Engineer: The target is the transcription activator-like effector binding domain protein from Shewanella.

Target sequence: MTMELVFMAAQPMLGLCTRTNNRTEMASDGGKIAGLWRAFFESSQLTSMLDSPMYGVYYDYESDMTGDYSVLVGKCVDSASETGPFIPLQLCEGNYLKFSAQGEMPHCVINLWGEVWGYFSASDCPHRRCYQTDFEVYRSADKVEIYIGVLSSDLITNS

Starting minibinder: MFAFLHLLRALAELDGSPAAREVLAEHEDIREMLREKAGEDGGDYYFNYSDLTPEEQERFRRYSRRASRLWREFLKSQQ

Computed backbone of the complex, before any changes:
């Protein structure tokens, strides 16, 4: 696992979306995100954009990770406009902590999310999440990145 | 946190092969094992891999090898 603070320009996305929460997603019926990925896999239009990685984007947070949020499954595009069932979404410009790992899935990405939670749970964490857009990027069969939007450093250190 | 497990379930259901059926047969047990180890604080579920016993780590690794073959084959089919 590696971690890096990066600044990212706004990026247009195109994909399918739903609204959910963590309690729903952990329920025995499998939650709503599975259906979203199923619809994505069945879509020939988005899957024909094979030159770009798949993204899972978390956005429109009600509050933080404990509330409701929206999820988009899709791909980064050059410019986004509504196209059939797919909706446009803008990844917010700003500072992100980029967490990277390489290994077999699902082990790799599940462990990486655990490391993300561990990092932000530390009482001395120098960063605070902004809860605007956060995303995971599947770069290859064994490479994943997680980007967590964070507040500027002046908000972290002031009291 | 477990969104990729949901992805794998969807992929295996759509695939339908004998290998996919093996993944599906174990999927719910793996989800429950991980859920039992994950923390539950304010509706957030988090997981530290070191909280798994050696036997649980091996179960998860075996599941992951089968699931990763489906995932890799799917990605190749998208190329």
């Amino acid at each position: 696992m590696t971690m890096e603070l990066v600044f990212m320009a706004a990026q247009p996305m195109l994909g399918l979306c739903t609204r959910t929460n963590n309690r729903t997603e952990m329920a025995s019926d499998g939650g709503k995100i599975a259906g979203l990925w199923r619809a994505f896999f069945e879509s020939s239009q988005l899957t024909s954009m094979l030159d770009s990685p798949m993204y899972g984007v978390y956005y429109d947070y009600e509050s933080d990770m404990t509330g409701d949020y929206s999820v988009l499954v899709g791909k980064c595009v050059d410019s986004a406009s509504e196209t059939g069932p797919f909706i446009p979404l803008q990844l917010c410009e700003g500072n992100y902590l980029k967490f990277s790992a390489q290994g077999e899935m699902p082990h790799c990405v599940i462990n990486l999310w655990g490391e993300v939670w561990g990092y932000f749970s530390a009482s001395d964490c120098p960063h605070r999440r902004c809860y605007q857009t956060d995303f995971e990027v599947y770069r290859s069969a064994d490479k994943v990145e997680i980007y967590i939007g964070v507040l500027s450093s002046d908000l972290i250190t002031n009291s | 946190m477990f969104a990729f497990l949901h992805l794998l379930r969807a992929l295996a259901e759509l695939d339908g092969s004998p290998a996919a059926r093996e993944v599906l047969a174990e999927h719910e047990d793996i989800r429950e094992m991980l859920r039992e180890k994950a923390g539950e604080d304010g509706g957030d579920y988090y997981f530290n891999y070191s909280d798994l016993t050696p036997e649980e780590q091996e179960r998860f690794r075996r599941y992951s090898r089968r699931a990763s073959r489906l995932w890799r084959e799917f990605l190749k089919s998208q190329q």

Analyst: All structures and changes in binding here are computed, not measured.

Engineer: What does phenylalanine in place of the binder's Tyr45 do? That loop residue rests against the target's Asn22 and Met26.

Analyst: Predicted affinity is essentially unchanged. The ring keeps those contacts and adds the target's Arg23, so the hydroxyl seems dispensable. Tyrosine stays.

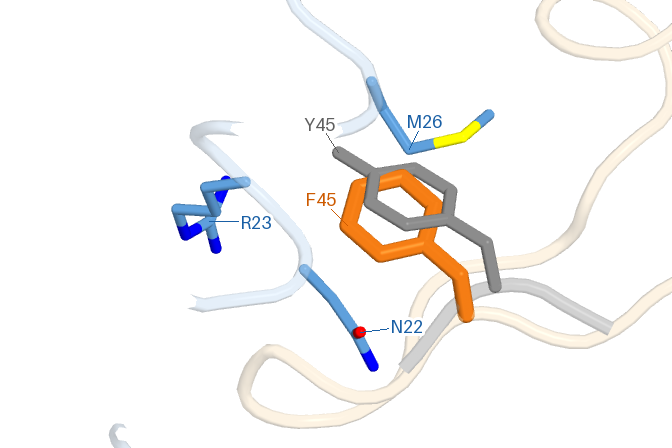
Phenylalanine in place of Tyr45 near the target's Asn22, Arg23 and Met26, with the old side chain gray, the new one orange and target residues blue. These views use one predicted model apiece and draw its polar contacts as dashes; the text goes by what most predictions agree on, which may be fewer bonds.

Engineer: And glutamate in place of Gly43, a loop residue that grazes the target's Asn22, Arg23, Met65 and Thr66?

Analyst: The mutant ranks about level and is set aside. The glutamate finds no lasting partner on the target.

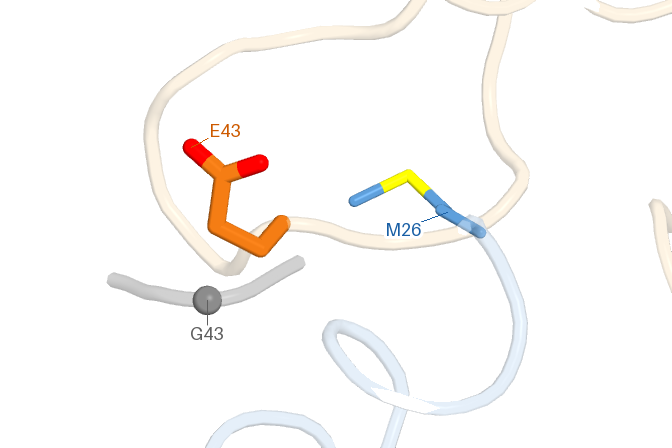
Glutamate in place of Gly43, with the target's Met26.

Engineer: Take isoleucine in place of Met1 with phenylalanine in place of Ser64. Met1 brushes the target's Ile110, and Ser64, in helix 3, brushes its stretch from Glu104 to His107.

Analyst: That ranks far worse and is dropped. The prediction cannot place the binder reliably. A ring may be too bulky at 64, but either mutation could be responsible.

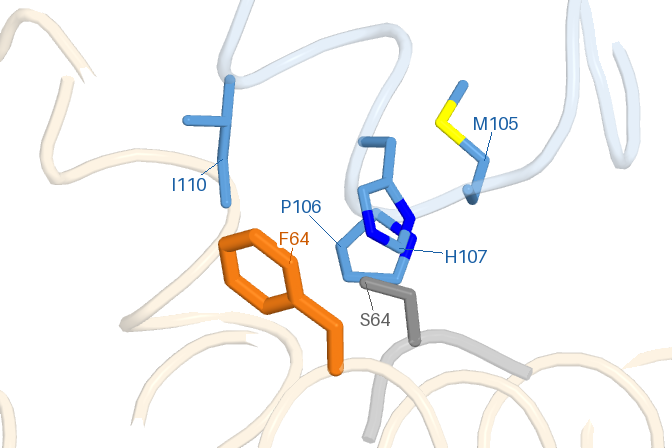
Phenylalanine in place of Ser64, with the target's Met105, Pro106, His107 and Ile110.

Engineer: What about tyrosine in place of Ser64, with methionine in place of Leu5? That helix 1 leucine lies against the target's Pro106 and Ile110.

Analyst: The predicted effect is strongly negative, so the starting sequence stands. Tyr64 presses on the target's Pro106, His107 and Ile110, while the binder's Met5 and Phe60 lose Pro106. Both mutants with a ring at 64 suffer, which suggests crowding, though neither isolates it.

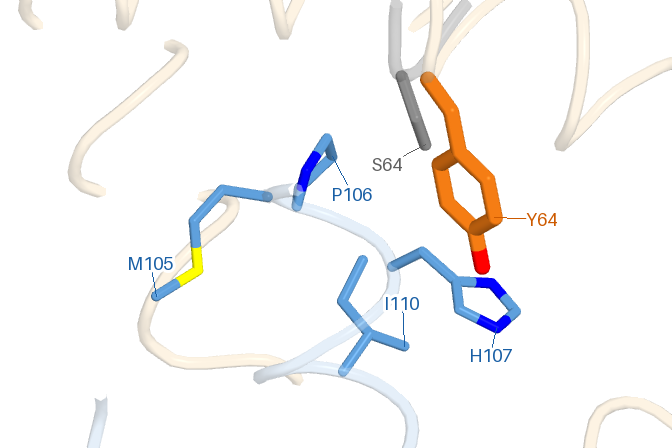
Tyrosine in place of Ser64, with the target's Met105, Pro106, His107 and Ile110.

Engineer: Does alanine in place of Gly42 matter? This loop glycine only skims the target's Thr66.

Analyst: The prediction hardly moves. The added methyl makes no stable contact with the target, and glycine remains.

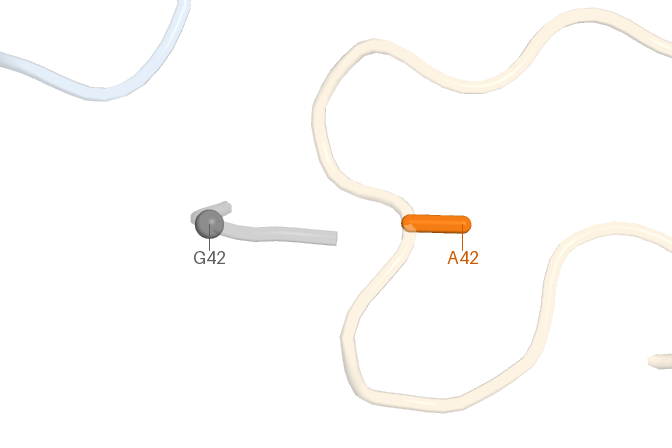
Alanine in place of Gly42, with the old binder laid onto the new pose and no target residue close enough to draw.

Engineer: How does leucine in place of Phe60 fare? The ring, in helix 3, sits against the target's Pro106, His107 and Ile110.

Analyst: It comes out ahead in the prediction and becomes the parent sequence. Leucine keeps the target's His107 and Ile110 but gives up Pro106, and the binder's His6 gains a hydrogen bond to the target's Glu25. A smaller hydrophobic side chain may let the binder settle more comfortably.

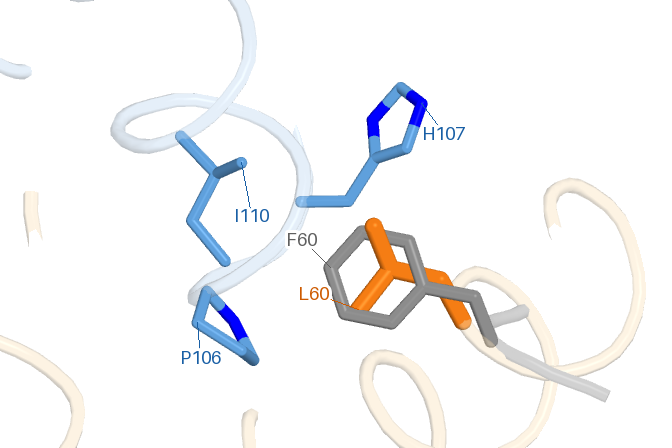
Leucine in place of Phe60, with the target's Pro106, His107 and Ile110.

Engineer: Consider methionine in place of Phe4, which nestles among the target's Met105, Pro106, Val109 and Tyr138.

Analyst: It ranks alongside the parent sequence, which is retained. Methionine reaches the same residues, so this hydrophobic pocket apparently does not require a ring.

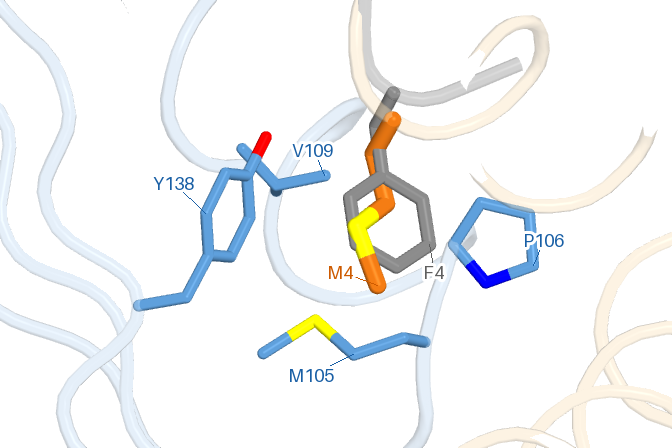
Methionine in place of Phe4, with the target's Met105, Pro106, Val109 and Tyr138.

Engineer: Now tyrosine in place of Arg61 and tryptophan in place of Leu75, both in helix 3. Arg61 grazes the target's Glu104 and His107, and Leu75 touches its Ala141.

Analyst: The pair is expected to hurt and is discarded. Trp75 spreads over the target's Met54 and Tyr138 through Ala141, while Tyr61 has no steady partner. In helix 2, the binder's Arg31 and Arg35 lose hydrogen bonds to the target's backbone from Met26 to Ser28. That might outweigh the added packing, but the mutations cannot be judged separately.

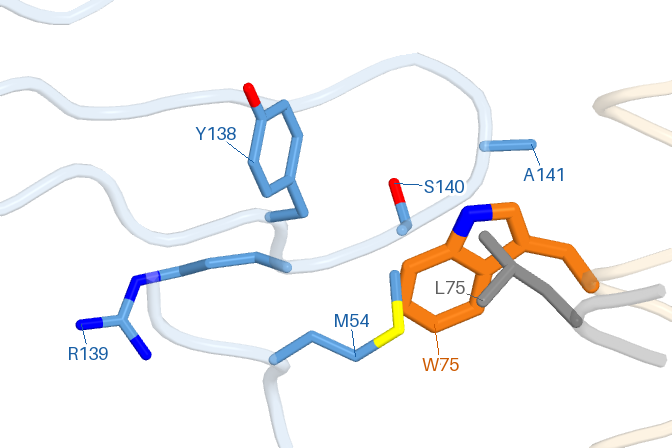
Tryptophan in place of Leu75, with the target's Met54, Tyr138, Arg139, Ser140 and Ala141.

Engineer: What happens with tryptophan in place of Phe4, in that pocket beside the target's Met105 and Tyr138?

Analyst: Predicted affinity is much lower, so phenylalanine stays. Tryptophan trades the target's Met105 for Ile110, and farther along helix 1, the binder's Leu11 loses the target's Phe41. The pocket accepts phenylalanine or methionine, but the larger ring system probably pushes the helix out of position.

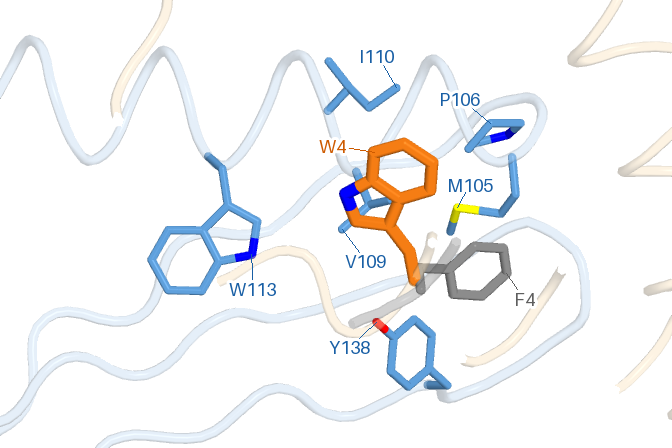
Tryptophan in place of Phe4, with the target's Met105, Pro106, Val109, Ile110, Trp113 and Tyr138.

Engineer: And lysine in place of Arg65, which leans on the target's Glu104?

Analyst: The predicted effect is neutral, and arginine is kept. Lysine preserves the positive charge but only just reaches that glutamate, suggesting that close packing here matters little.

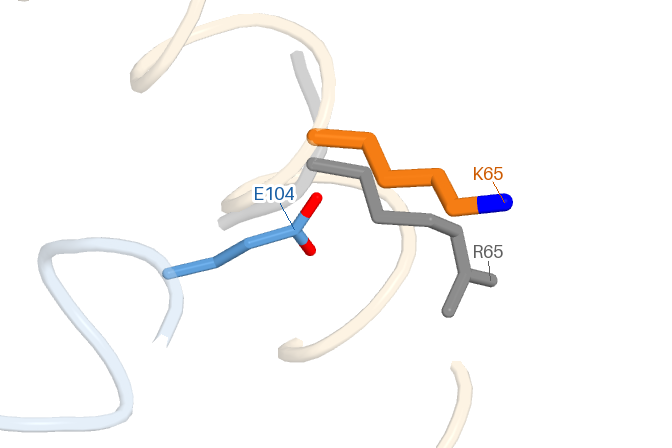
Lysine in place of Arg65, with the target's Glu104.

Engineer: What of glycine in place of His6? This helix 1 histidine hydrogen bonds to the target's Glu25 and lies against its Gly30, Ile33 and Ala34.

Analyst: The mutant ranks better and takes over as the parent sequence. Glycine makes only glancing contact with the target's Ile33, Ala34 and Trp37. However, the binder's Met1 now packs against the target's Trp117 and forms backbone hydrogen bonds to its Tyr58 and Glu136. Glycine usually destabilizes helices, but removing bulk here may let the start of the chain seat more deeply.

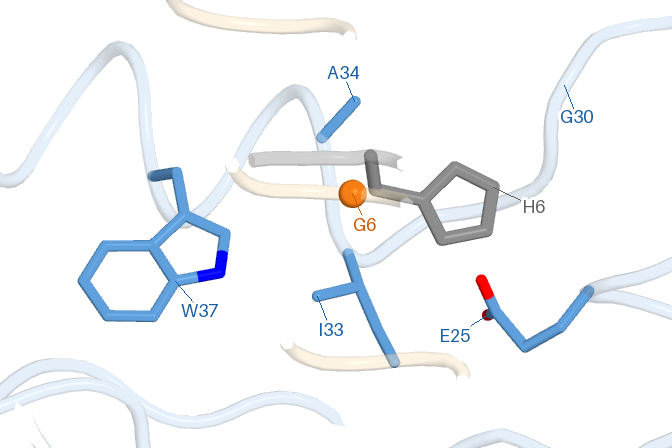
Glycine in place of His6, with the target's Glu25, Gly30, Ile33, Ala34 and Trp37.

Engineer: Suppose we have leucine in place of Phe2 and isoleucine in place of Tyr49. Phe2 touches the target's Asn22, Glu25 and Met26, and its backbone hydrogen bonds to the target's Tyr58. Tyr49, in a loop, hydrogen bonds to the target's His107 and also touches its Asn111.

Analyst: Predicted affinity is higher, and both join the parent sequence. Leu2 keeps the same packing partners, while Ile49 retains the target's His107 and Asn111 and adds Ile110. Both positions lose their hydrogen bonds, so a better fit of compact hydrophobic side chains is a plausible explanation. Neither mutation can be credited alone.

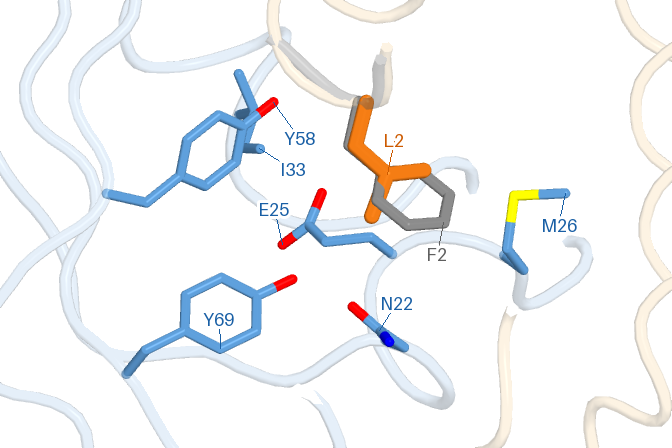
Leucine in place of Phe2, with the target's Asn22, Glu25, Met26, Ile33, Tyr58 and Tyr69.

Engineer: How about tyrosine in place of Trp71 with arginine in place of Gln78? Trp71 covers the target's Met54, Met105, Tyr138 and Ala141, and hydrogen bonds to that alanine's backbone. Gln78 skims the target's Leu46, Leu50 and Asp51.

Analyst: The mutant comes out roughly even in the prediction, and neither is adopted. Tyr71 keeps only its packing on the target's Met105 and Ala141. Arg78 reaches the target's Phe41 and Leu50 and hydrogen bonds to the Phe41 backbone, with no evident net benefit.

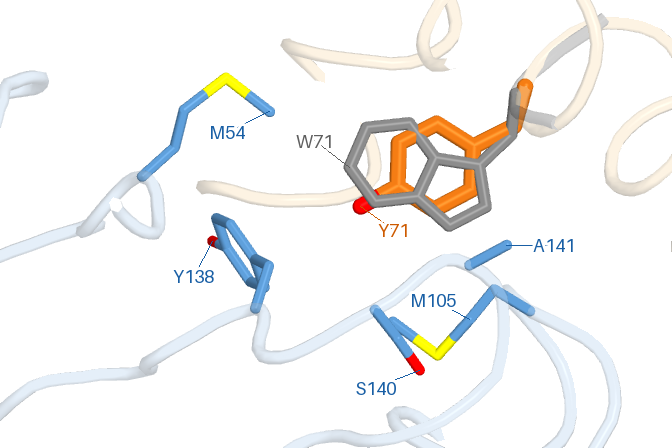
Tyrosine in place of Trp71, with the target's Met54, Met105, Tyr138, Ser140 and Ala141.

Engineer: What does methionine in place of Phe4 do in this parent sequence? Phe4 fills the same pocket, and its backbone now hydrogen bonds to the target's Tyr138.

Analyst: Again predicted affinity holds steady, and phenylalanine remains. Methionine keeps that bond and the target's Met105, Val109 and Tyr138, though it loses Pro106. Its flexibility probably helps it adapt.

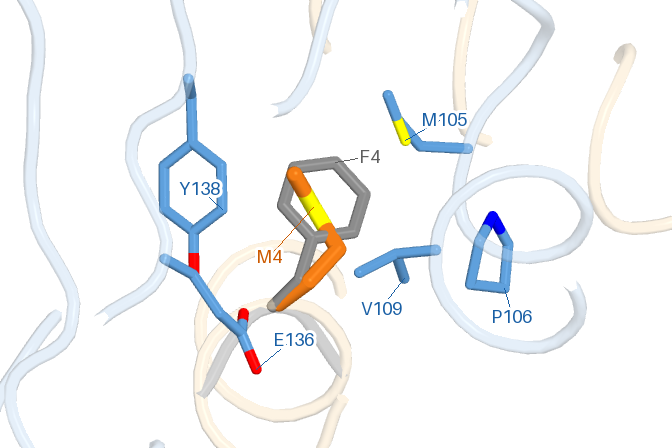
Methionine in place of Phe4, with the target's Met105, Pro106, Val109, Glu136 and Tyr138.

Engineer: And leucine in place of Asn48, a loop residue resting on the target's Gly114?

Analyst: It is expected neither to help nor to hurt, so it is left out. Leucine touches the same glycine, which seems to offer little extra surface for a hydrophobic side chain to bury.

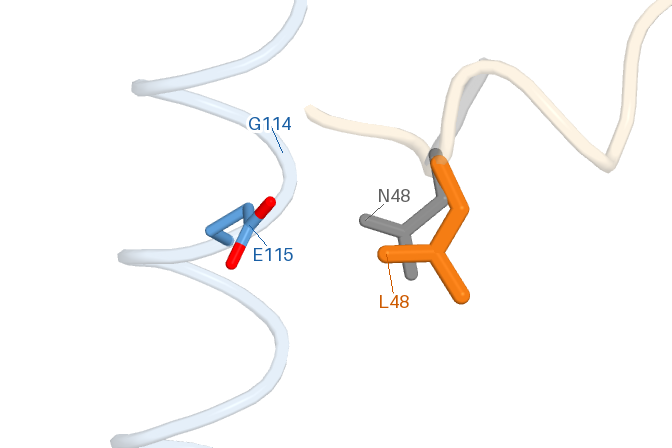
Leucine in place of Asn48, with the target's Gly114 and Glu115.

Engineer: Take phenylalanine in place of Met1 and glutamate in place of Gln57. Met1 lies against the target's Ile110, Trp113 and Trp117, with a backbone hydrogen bond to its Glu136. Gln57, in helix 3, has no regular contact with the target.

Analyst: This mutant falls behind in the prediction and is dropped. Phe1 keeps those contacts and adds the target's Val109, while Glu57 hydrogen bonds to its His107. But the binder's Phe4 loses its bond to the target's Tyr138, and the binder's Leu7 loses the target's Met54. Helix 1 may shift, although either mutation could carry the cost.

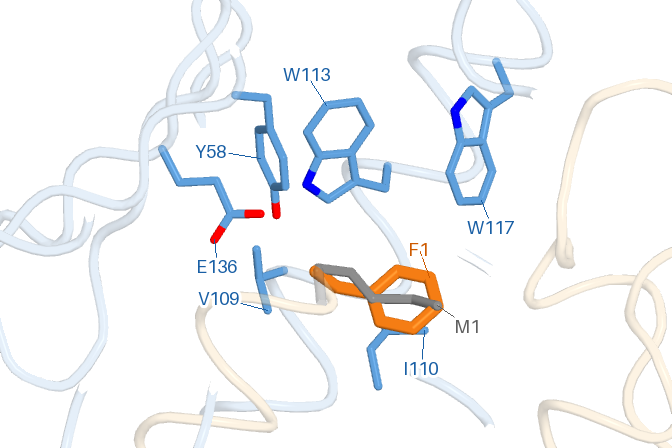
Phenylalanine in place of Met1, with the target's Tyr58, Val109, Ile110, Trp113, Trp117 and Glu136.

Engineer: What if methionine in place of Phe4, in its pocket, comes with lysine in place of Arg9? That arginine touches the target's Gly30 and Ala34.

Analyst: The ranking is much the same, and the parent sequence stands. Met4 keeps all the pocket contacts, while Lys9 retains only the target's Ala34. Since methionine alone is neutral, lysine appears to be tolerated too.

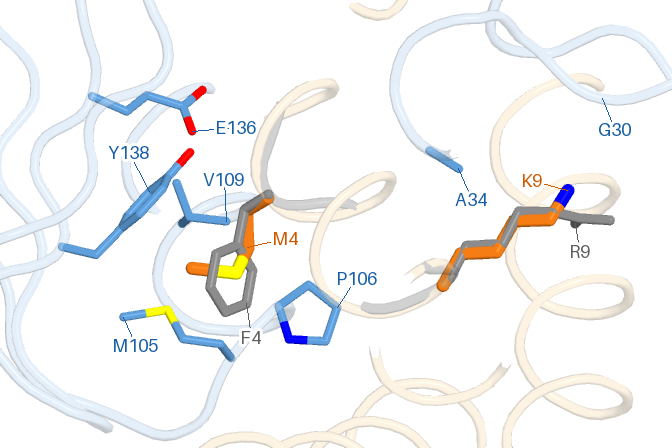
Methionine in place of Phe4 and lysine in place of Arg9, with the target's Gly30, Ala34, Met105, Pro106, Val109, Glu136 and Tyr138.

Engineer: And tyrosine in place of Trp71 by itself, where tryptophan spans the target's Met54, Met105, Tyr138 and Ala141?

Analyst: Predicted affinity is about the same, and tryptophan stays. Tyrosine again loses the target's Met54 and Tyr138 and the hydrogen bond to Ala141. Those contacts seem expendable, so the neutral result with Arg78 need not reflect any compensation.

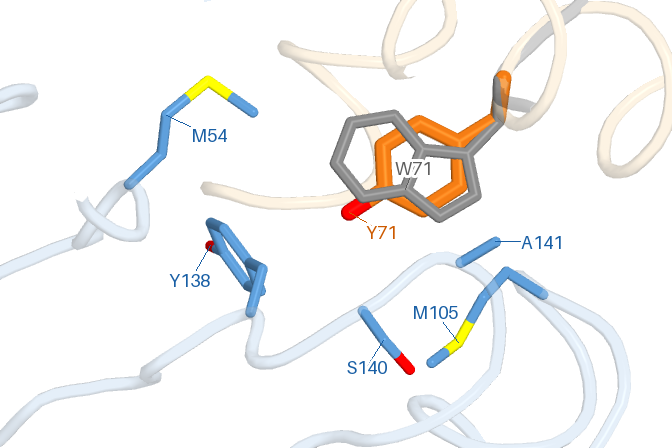
Tyrosine in place of Trp71, with the target's Met54, Met105, Tyr138, Ser140 and Ala141.

Engineer: What about lysine in place of Arg35, which lies against the target's Met26 from helix 2?

Analyst: The predicted effect is negligible, and arginine remains. Lysine makes the same contact, probably because both offer a long hydrocarbon stem.

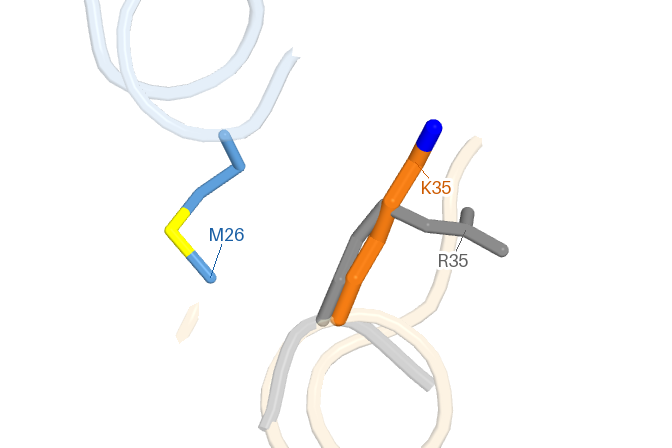
Lysine in place of Arg35, with the target's Met26.

Engineer: Which design is best overall?

Analyst: The one with leucine in place of Phe2, glycine in place of His6, isoleucine in place of Tyr49 and leucine in place of Phe60. It ranks far better than the start, and its interface is predicted with confidence.

Final sequence: MLAFLGLLRALAELDGSPAAREVLAEHEDIREMLREKAGEDGGDYYFNISDLTPEEQERLRRYSRRASRLWREFLKSQQ

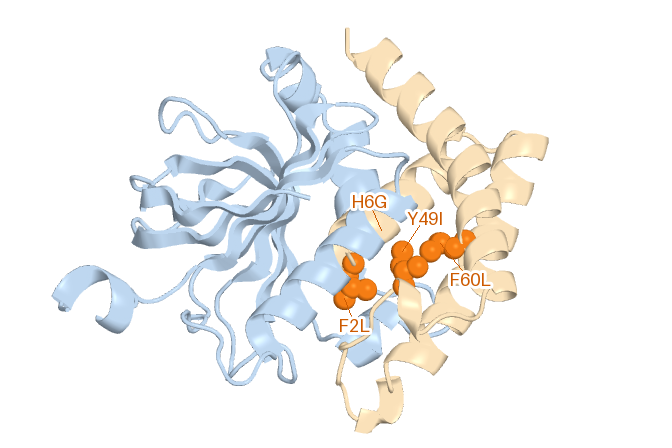
The whole final complex, with the target pale blue, the binder pale orange and the side chains that differ from the start as orange spheres.

Engineer: So what does this target want from a binder?

Analyst: The predictions favor a close-fitting, largely hydrophobic helix 1. The binder's position 4 takes phenylalanine or methionine in the pocket formed by the target's Met105, Pro106, Val109 and Tyr138. The binder's Met1 lies against the target's Trp113 and Trp117, and glycine at 6 seems to leave room for that seating. The binder's Leu7, Leu11 and Leu14 cover the target's Phe41, and its Glu13 forms a salt bridge with the target's Arg38, though these positions are untested.

Medium-sized aliphatic side chains are favored at binder position 60 and, as a pair, at 2 and 49. Position 2 faces the target's Met26, while 49 and 60 flank its His107. Binder position 71 accepts tryptophan or tyrosine, and the mutations tried at 35, 42, 43, 45, 48 and 65 make little predicted difference.

Avoid tryptophan at 4. Be wary of rings at 64, tryptophan at 75 and replacing Met1, though each appears only alongside another mutation. Across these predictions, relieving bulk tends to pay off more than adding contacts.